The surface this binder covers is a patch of helices, loops and a short stretch of strand, where aromatic side chains lie among charged and polar ones. It belongs to the DNA polymerase III chi subunit from Sinobacterium.

Target sequence: MPKALFYLMASTDDLQRLKYACTLAEKSYRKDKSVFIHTSTEAESREIDKLLWTVRDNSFIPHQLDPATAAEANSPIIISHREIKGCNCQVLINLSTPLNSHDNIEWILEVVHQRDDIKQLSRSNWRHYQQQGIALSSKHC

Starting minibinder, 77 residues: SLEIFERKLKILEEYVEELKKLSDEEAIEYLKKAEKEEPEPEIYRFARPLETQEGIVKYIERKMERLRELIEEEKAQ

A model of the two together, with the target as the first chain:
């Protein structure tokens, strides 16, 4: 059973939300955790992919954009707007509605800023996890 | 971002140039040695299917292709 942690940003800036998701992905990767970044749209996935190239000027954070199948997912950080069946990860960074399955997931990380649509998504996701008995917490960031 | 993408592309091109001179065993050893040195090892952390020089080069060339796409996007803005 995963635990869910909601990161509450003061900003209303979508770019800052995506950058924070990339920071969480890097921190998880450096702790040797496999990461899935679940985005809302293909365009959001492409933006995350671009941002990960720039997180560290001097390093290459291995990541892979939208593999067709779990068998093709061979990077420690996978980015997609789709749920990739059989793709195991330890840390889910969720920018969209919840995945249908959380098998093998240790942490669900949600990134929330102050714009009403993102807050509404966050409240809906919180209720969904609560109904599944997933332990919930939040922190300001 | 254009400067960062172009710098990273050049680094990858240099790696591919060196790797193409190596046998499968030498290429794996080259990557293991590079993996011990910051900041470059992280690109080469994938062991499988990276067991041949050809596989390693193809993997890196796919990343280079993505960087070239990003560079062109930045120039068009």
């Amino acid at each position: 059973m995963p635990k869910a942690l909601f990161y509450l940003m003061a900003s209303t800036d979508d770019l800052q939300r995506l950058k924070y998701a990339c920071t969480l992905a890097e921190k998880s990767y450096r702790k040797d955790k496999s990461v899935f970044i679940h985005t809302s749209t293909e365009a959001e996935s492409r933006e995350i992919d671009k941002l990960l190239w720039t997180v560290r000027d001097n390093s290459f954070i291995p990541h892979q954009l939208d593999p067709a199948t779990a068998a093709e997912a061979n990077s420690p950080i996978i980015i997609s707007h789709r749920e990739i069946k059989g793709c195991n990860c330890q840390v889910l960074i969720n920018l969209s509605t919840p995945l249908n399955s959380h098998d093998n997931i240790e942490w669900i990380l949600e990134v929330v800023h102050q714009r009403d649509d993102i807050k509404q998504l966050s409240r809906s996701n919180w209720r969904h996890y609560q109904q599944q008995g997933i332990a919930l917490s939040s922190k300001h960031c | 971002s254009l400067e960062i993408f172009e710098r990273k592309l050049k680094i990858l091109e240099e790696y591919v140039e060196e790797l193409k001179k190596l046998s499968d065993e030498e290429a794996i050893e080259y990557l293991k040695k590079a993996e011990k040195e910051e900041p470059e090892p992280e690109i080469y952390r994938f062991a499988r299917p990276l067991e041949t020089q050809e596989g390693i080069v193809k993997y890196i060339e796919r990343k280079m292709e993505r960087l070239r796409e990003l560079i062109e996007e930045e120039k068009a803005q």

All structures and binding outcomes here are computed, not measured. Each variant edits the parent sequence, meaning the best binder so far, and is compared with it. Edits carry forward only where stated.

Q: Is the p.Lys63Ile variant a weaker or stronger partner for the target?

A: Weaker, by prediction. In the binder's fourth helix, Lys63 rests against target Trp53 and hydrogen-bonds to the backbone of target His63. Isoleucine keeps the Trp53 contact and reaches target Phe60, but cannot make that bond. Binder Lys8 and Ile11 also lose touch with Phe60.

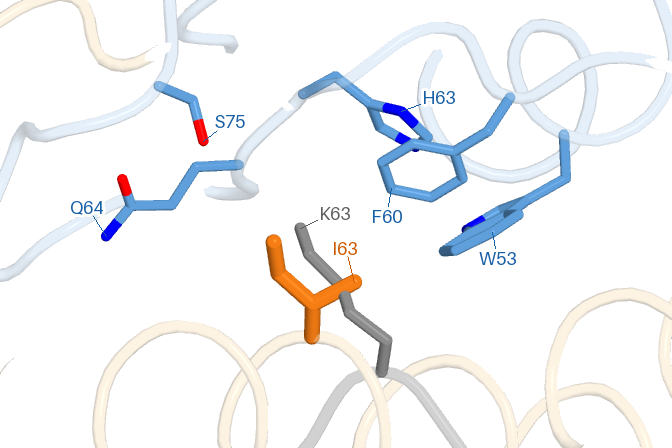
The p.Lys63Ile site, with the old side chain gray, the new one orange, and target residues including Trp53, Phe60 and His63 blue. In every panel, a dashed line is a polar contact in that particular model; a bond that most other predictions lack is treated as absent in the text.

Q: Quick question: does p.Glu40Asp make the binder bind better?

A: No, predicted binding is worse. Binder Glu40, in a loop, has no lasting target contact. The shorter aspartate touches target Ser59 and hydrogen-bonds to the backbone of target Phe60, but binder Arg45 loses its salt bridge with target Asp32, which may outweigh the gain.

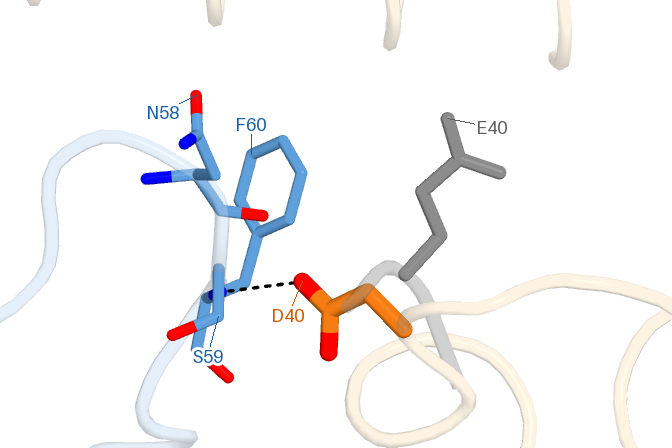
The p.Glu40Asp site beside target Asn58, Ser59 and Phe60.

Q: Does p.Phe5Tyr/p.Ile43Val weaken or strengthen the association with the target?

A: It is predicted to weaken it. In the binder's first helix, Phe5 lies against target Lys50, Trp53 and Thr54, and tyrosine gives up Lys50. In the third helix, the smaller valine loses Ile43's hold on target Phe60. Either edit could be responsible.

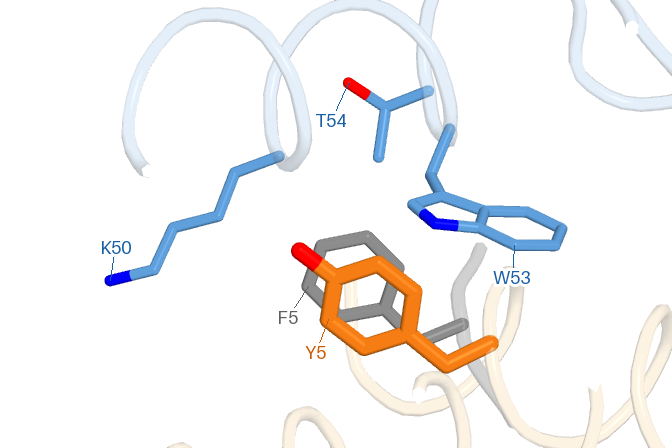
The p.Phe5Tyr site with target Lys50, Trp53 and Thr54.

Q: The p.Phe46Leu variant and the parent sequence bind about equally. True or false?

A: False; the variant is expected to bind worse. Phe46, in the binder's third helix, sits against target Pro62 and Pro76, while leucine finds no stable contact. Aromatic faces pack well on proline rings, and leucine probably lacks the breadth and reach.

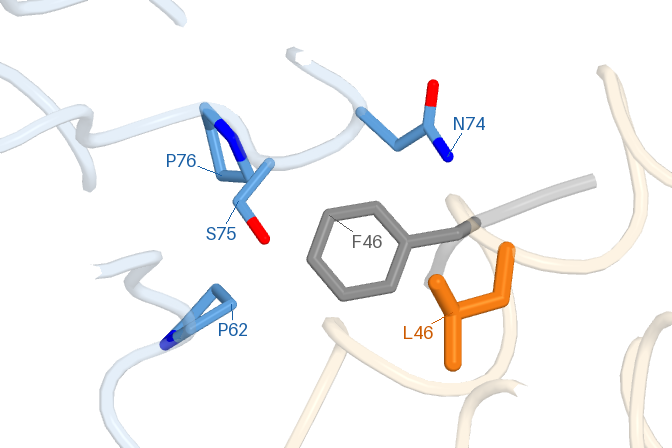
The p.Phe46Leu site near target Pro62 and Pro76.

Q: Does p.Arg66Tyr make a weaker or stronger partner?

A: Far weaker, as modelled. Arg66, in the binder's fourth helix, forms a salt bridge with target Asp49, despite lying near the positive target Arg46. Tyrosine still touches Asp49 and hydrogen-bonds to it, but a neutral hydroxyl seems a poor substitute for the charge. Binder Lys63 also comes off target Trp53.

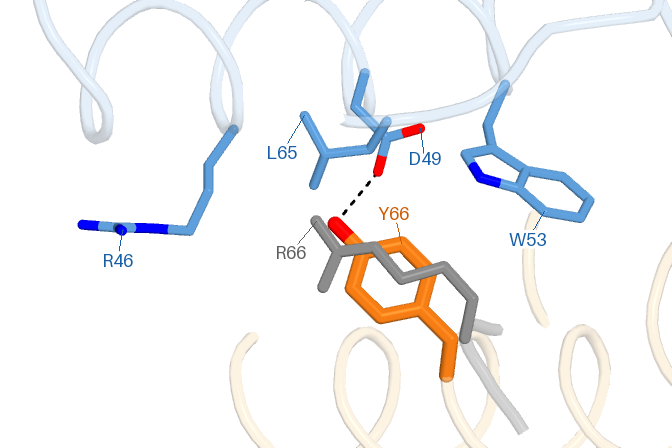
The p.Arg66Tyr site with target Arg46, Asp49 and Trp53.

Q: Does p.Leu12Asn/p.Leu67Trp improve binding?

A: No, predicted binding falls sharply. Binder Leu12, in the first helix, touches target Phe60, and binder Leu67, in the fourth, touches target Trp53. The variant cannot be placed reliably on the target, so its contacts are unknown. Added polarity at one site or bulk at the other could spoil the fit.

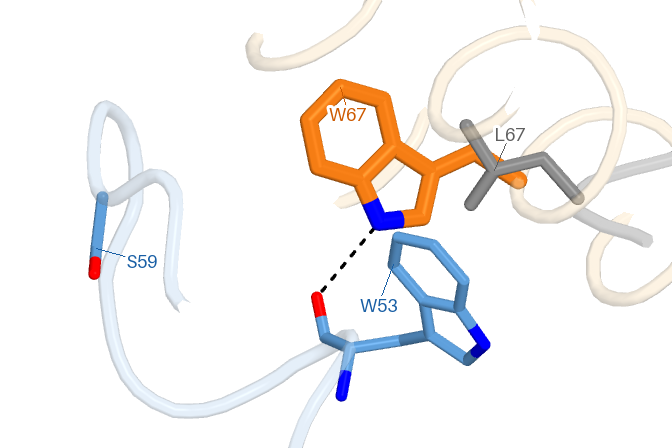
The p.Leu67Trp site with target Trp53 and Ser59.

Q: Does p.Lys8Phe weaken or strengthen the association?

A: It weakens the computed association. From the binder's first helix, Lys8 hydrogen-bonds to the target backbone at Trp53, Arg56 and Ser59, and leans on target Phe60. Phenylalanine lies against Trp53, Ser59 and Phe60 but has no donor group. This site appears to need the amine that can satisfy backbone carbonyls.

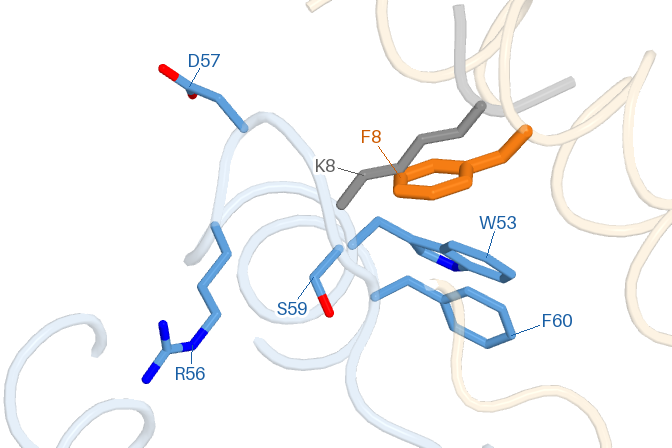
The p.Lys8Phe site among target Trp53, Arg56, Ser59 and Phe60.

Q: True or false: p.Glu42Asp/p.Phe46Gln binds about as well as the parent sequence?

A: False; it is predicted to bind worse. Both edits lie in the binder's third helix. Aspartate keeps Glu42's contact with target Tyr29 and salt bridge with target Arg30, adding a hydrogen bond to Tyr29 and contact with target Pro62. Glutamine, like Phe46, touches target Pro62 and Pro76. These contacts do not explain the decline, though losing the aromatic ring may contribute.

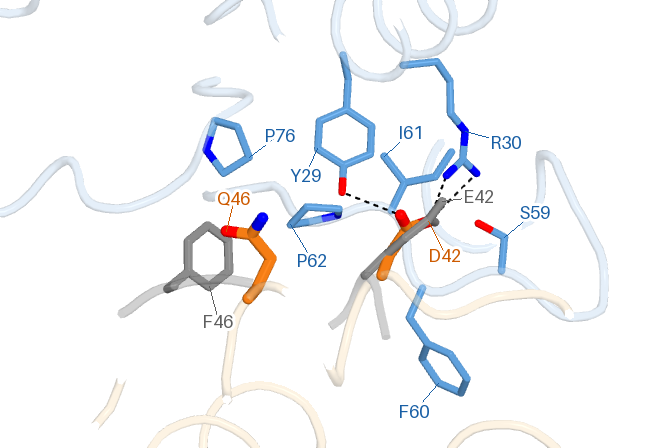
The p.Glu42Asp/p.Phe46Gln sites with target Tyr29, Arg30, Pro62 and Pro76.

Q: Is the p.Pro41Arg variant a weaker or stronger partner?

A: Stronger, by prediction. Pro41, in the binder's loop, has no persistent target contact. Arginine lies against target Phe60 and forms a backbone-to-backbone hydrogen bond with it, while binder Glu40 gains bonds to target Asn58 and Ser59. Proline restricts the backbone and lacks an amide hydrogen, so removing it may matter as much as adding arginine. The edit joins the parent sequence.

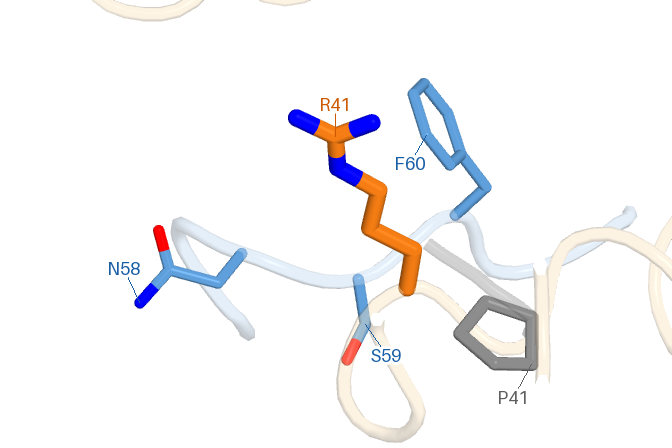
The p.Pro41Arg site by target Asn58, Ser59 and Phe60, with the old binder superimposed on the new pose.

Q: With Arg41 in the binder, does p.Lys63Ile make binding better?

A: No, modelled binding is worse. Isoleucine again keeps lysine's contact with target Trp53 but forfeits the bond to the backbone of target His63. The binder's loop also loses backbone bonds to target Ser59 and Phe60. The same outcome in both backgrounds suggests that lysine's polar tip matters.

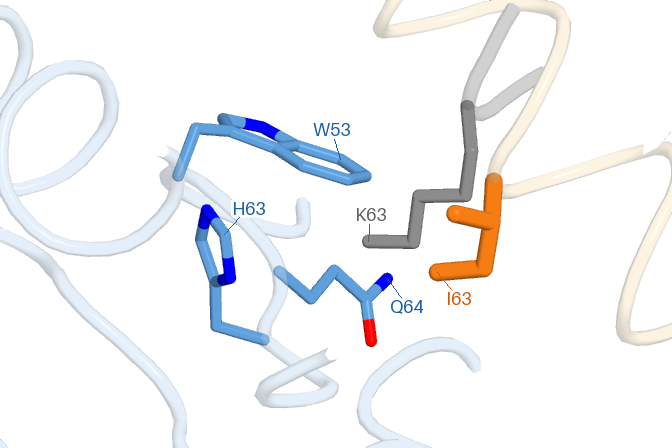
The p.Lys63Ile site with target Trp53, His63 and Gln64.

Q: Does p.Gly55Lys weaken or strengthen the association?

A: Neither, according to the prediction. At this position in the binder's fourth helix, neither glycine nor lysine holds a target contact, so the added charge presumably has little to act on. The parent sequence keeps glycine.

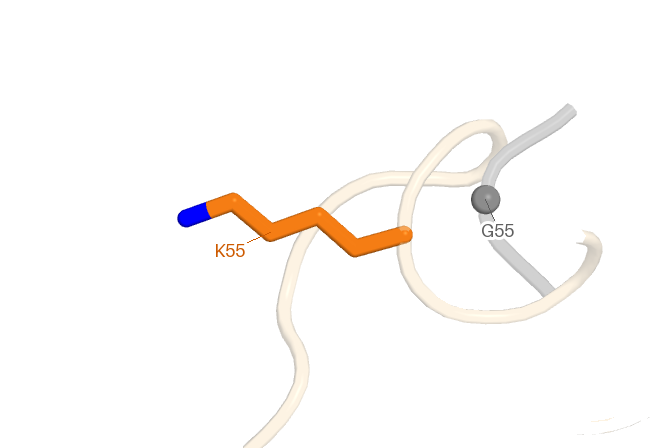
The p.Gly55Lys site, with no target residue close enough to draw.

Q: The p.Arg7Asn variant and the parent sequence bind about equally. True or false?

A: True, as computed. Arg7, in the binder's first helix, hydrogen-bonds to the backbone of target Asp57, whereas asparagine makes no lasting contact. That bond may be dispensable, or offset by shifts elsewhere, such as binder Phe46 meeting target Trp53. Arginine stays.

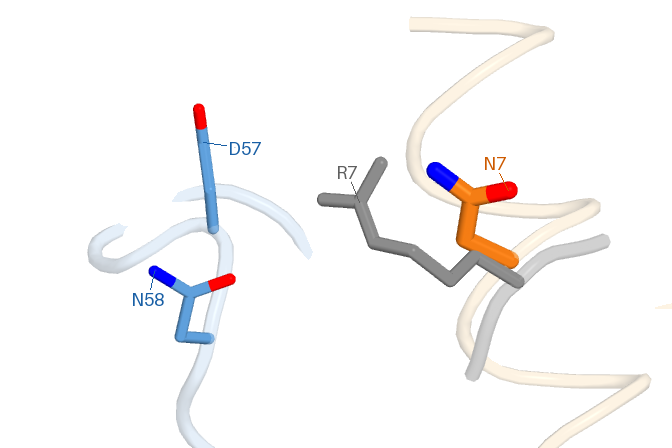
The p.Arg7Asn site beside target Asp57 and Asn58.

Q: Is p.Lys36Ala/p.Glu42Leu a weaker or stronger partner for the target?

A: It is expected to be stronger. Position 36, in the binder's second helix, has no regular target contact before or after. At binder position 42, leucine gives up the salt bridge with target Arg30 and only grazes target Tyr29, Arg30, Phe60 and Ile61. Binder Arg45 gains contact with Arg30 and a bond to its backbone. A nonpolar residue may suit this partly aromatic spot, but neither edit is tested alone. Both carry forward.

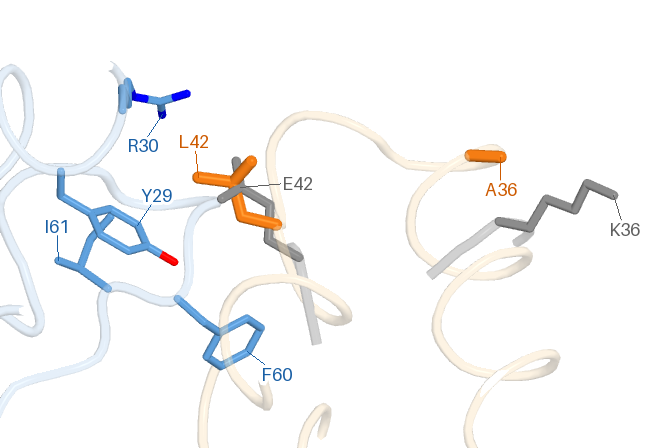
The p.Lys36Ala/p.Glu42Leu sites with target Tyr29, Arg30, Phe60 and Ile61.

Q: Quick question: does p.Glu40Lys improve binding?

A: No, predicted binding drops. In the current parent sequence, loop residue Glu40 has a salt bridge with target Arg30 and a backbone hydrogen bond to target Ser59. Lysine keeps only the backbone bond, so the lost charge pairing is the likely cost.

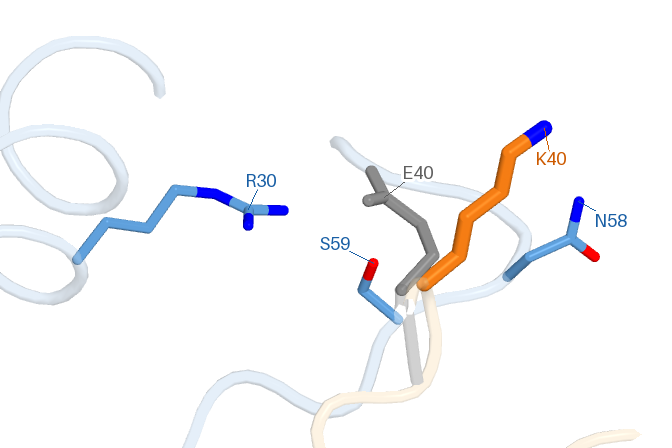
The p.Glu40Lys site with target Arg30, Asn58 and Ser59.

Q: Does p.Leu12Val weaken or strengthen the association?

A: It weakens it in the model. Leucine and valine both touch target Phe60 from the binder's first helix, so the contacts offer no explanation. The shorter, beta-branched valine may fit less snugly or support the helix less well.

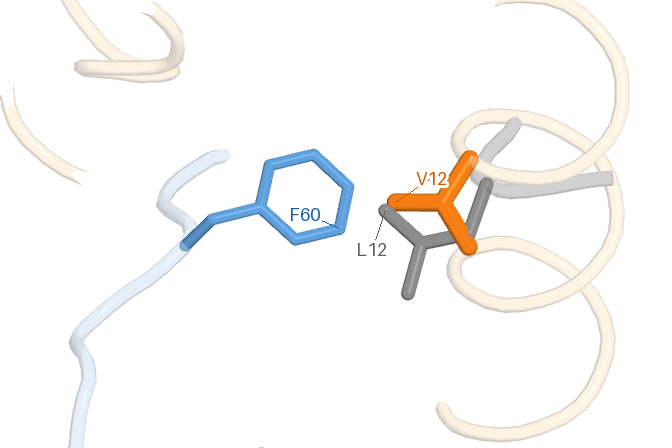
The p.Leu12Val site beside target Phe60.

Q: True or false: p.Pro49Lys leaves binding about the same?

A: False; the variant is predicted to bind better. Pro49, in the binder's third helix, holds no target contact, while lysine forms a salt bridge with target Asp32. Removing proline may also steady the helix. Elsewhere, binder Glu40 pairs with target Arg56, though it also nears the negative target Glu26. This edit is kept.

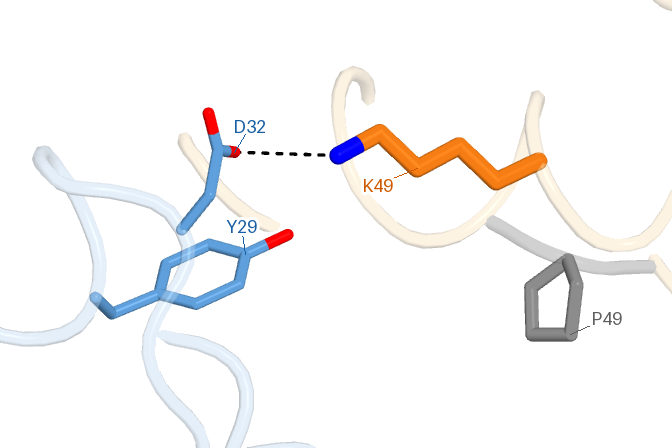
The p.Pro49Lys site with target Tyr29 and Asp32.

Q: Is the p.Ile43Ala variant a weaker or stronger partner?

A: Much weaker, by prediction. Ile43, in the binder's third helix, presses on target Phe60 and shares a backbone hydrogen bond with it. Alanine loses both, and binder Glu40 loses its salt bridge with target Arg30. The larger side chain probably holds this whole segment in place, consistent with valine's earlier loss of contact.

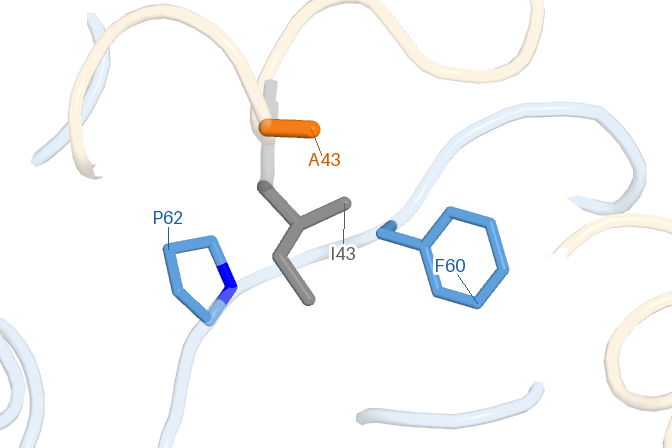
The p.Ile43Ala site near target Phe60 and Pro62.

Q: Does p.Leu12Glu/p.Phe46Ile make the binder bind better?

A: No, computed binding is far worse. Glutamate at binder position 12 still touches target Phe60, but puts a charge beside a nonpolar ring, and binder Lys8 and Ile11 lose that ring. Isoleucine at binder position 46 keeps target Pro62 and Pro76 but drops target Tyr29 and Ser75. The two edits' effects cannot be separated.

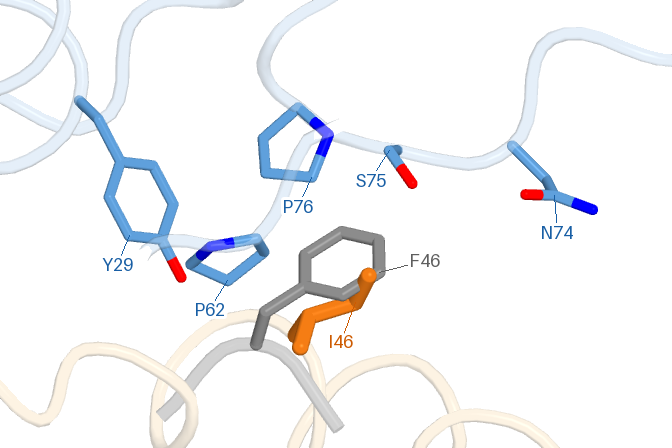
The p.Phe46Ile site with target Tyr29, Pro62, Ser75 and Pro76.

The best design overall carries p.Lys36Ala/p.Pro41Arg/p.Glu42Leu/p.Pro49Lys. It is predicted to bind far better than the start, and its interface is modelled with confidence.

Final sequence: SLEIFERKLKILEEYVEELKKLSDEEAIEYLKKAEAEEPERLIYRFARKLETQEGIVKYIERKMERLRELIEEEKAQ

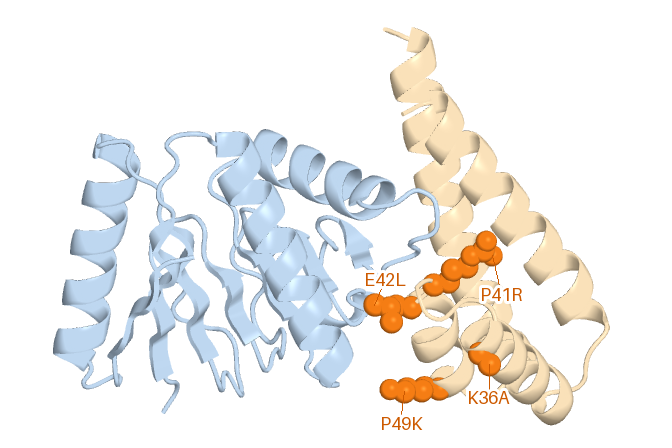
The whole final complex, with the target pale blue, the binder pale orange, and side chains that differ from the start as orange spheres.

The predictions favor a binder that surrounds target Phe60 and Trp53 with well-fitted nonpolar side chains: binder Ile11, Leu12 and Ile43 on the former, and binder Phe5, Leu67 and Leu70 on the latter. They also favor an aromatic ring at binder position 46, against target Pro62 and Pro76.

Around this core, they favor hydrogen bonds to the target's backbone, from lysines at binder positions 8 and 63 and from the binder's own backbone around positions 41 to 43, where arginine, leucine and isoleucine end up. Complementary charges complete the interface: binder Glu40 with target Arg30 and Arg56, binder Arg45 and Lys49 with target Asp32, and binder Arg66 with target Asp49.

In the binder, the predictions disfavor proline at positions 41 and 49, smaller side chains at 12, 43 and 46, and shortening Glu40 or reversing its charge. They also argue against trading the charged tips of Lys8, Lys63 or Arg66 for nonpolar or aromatic packing.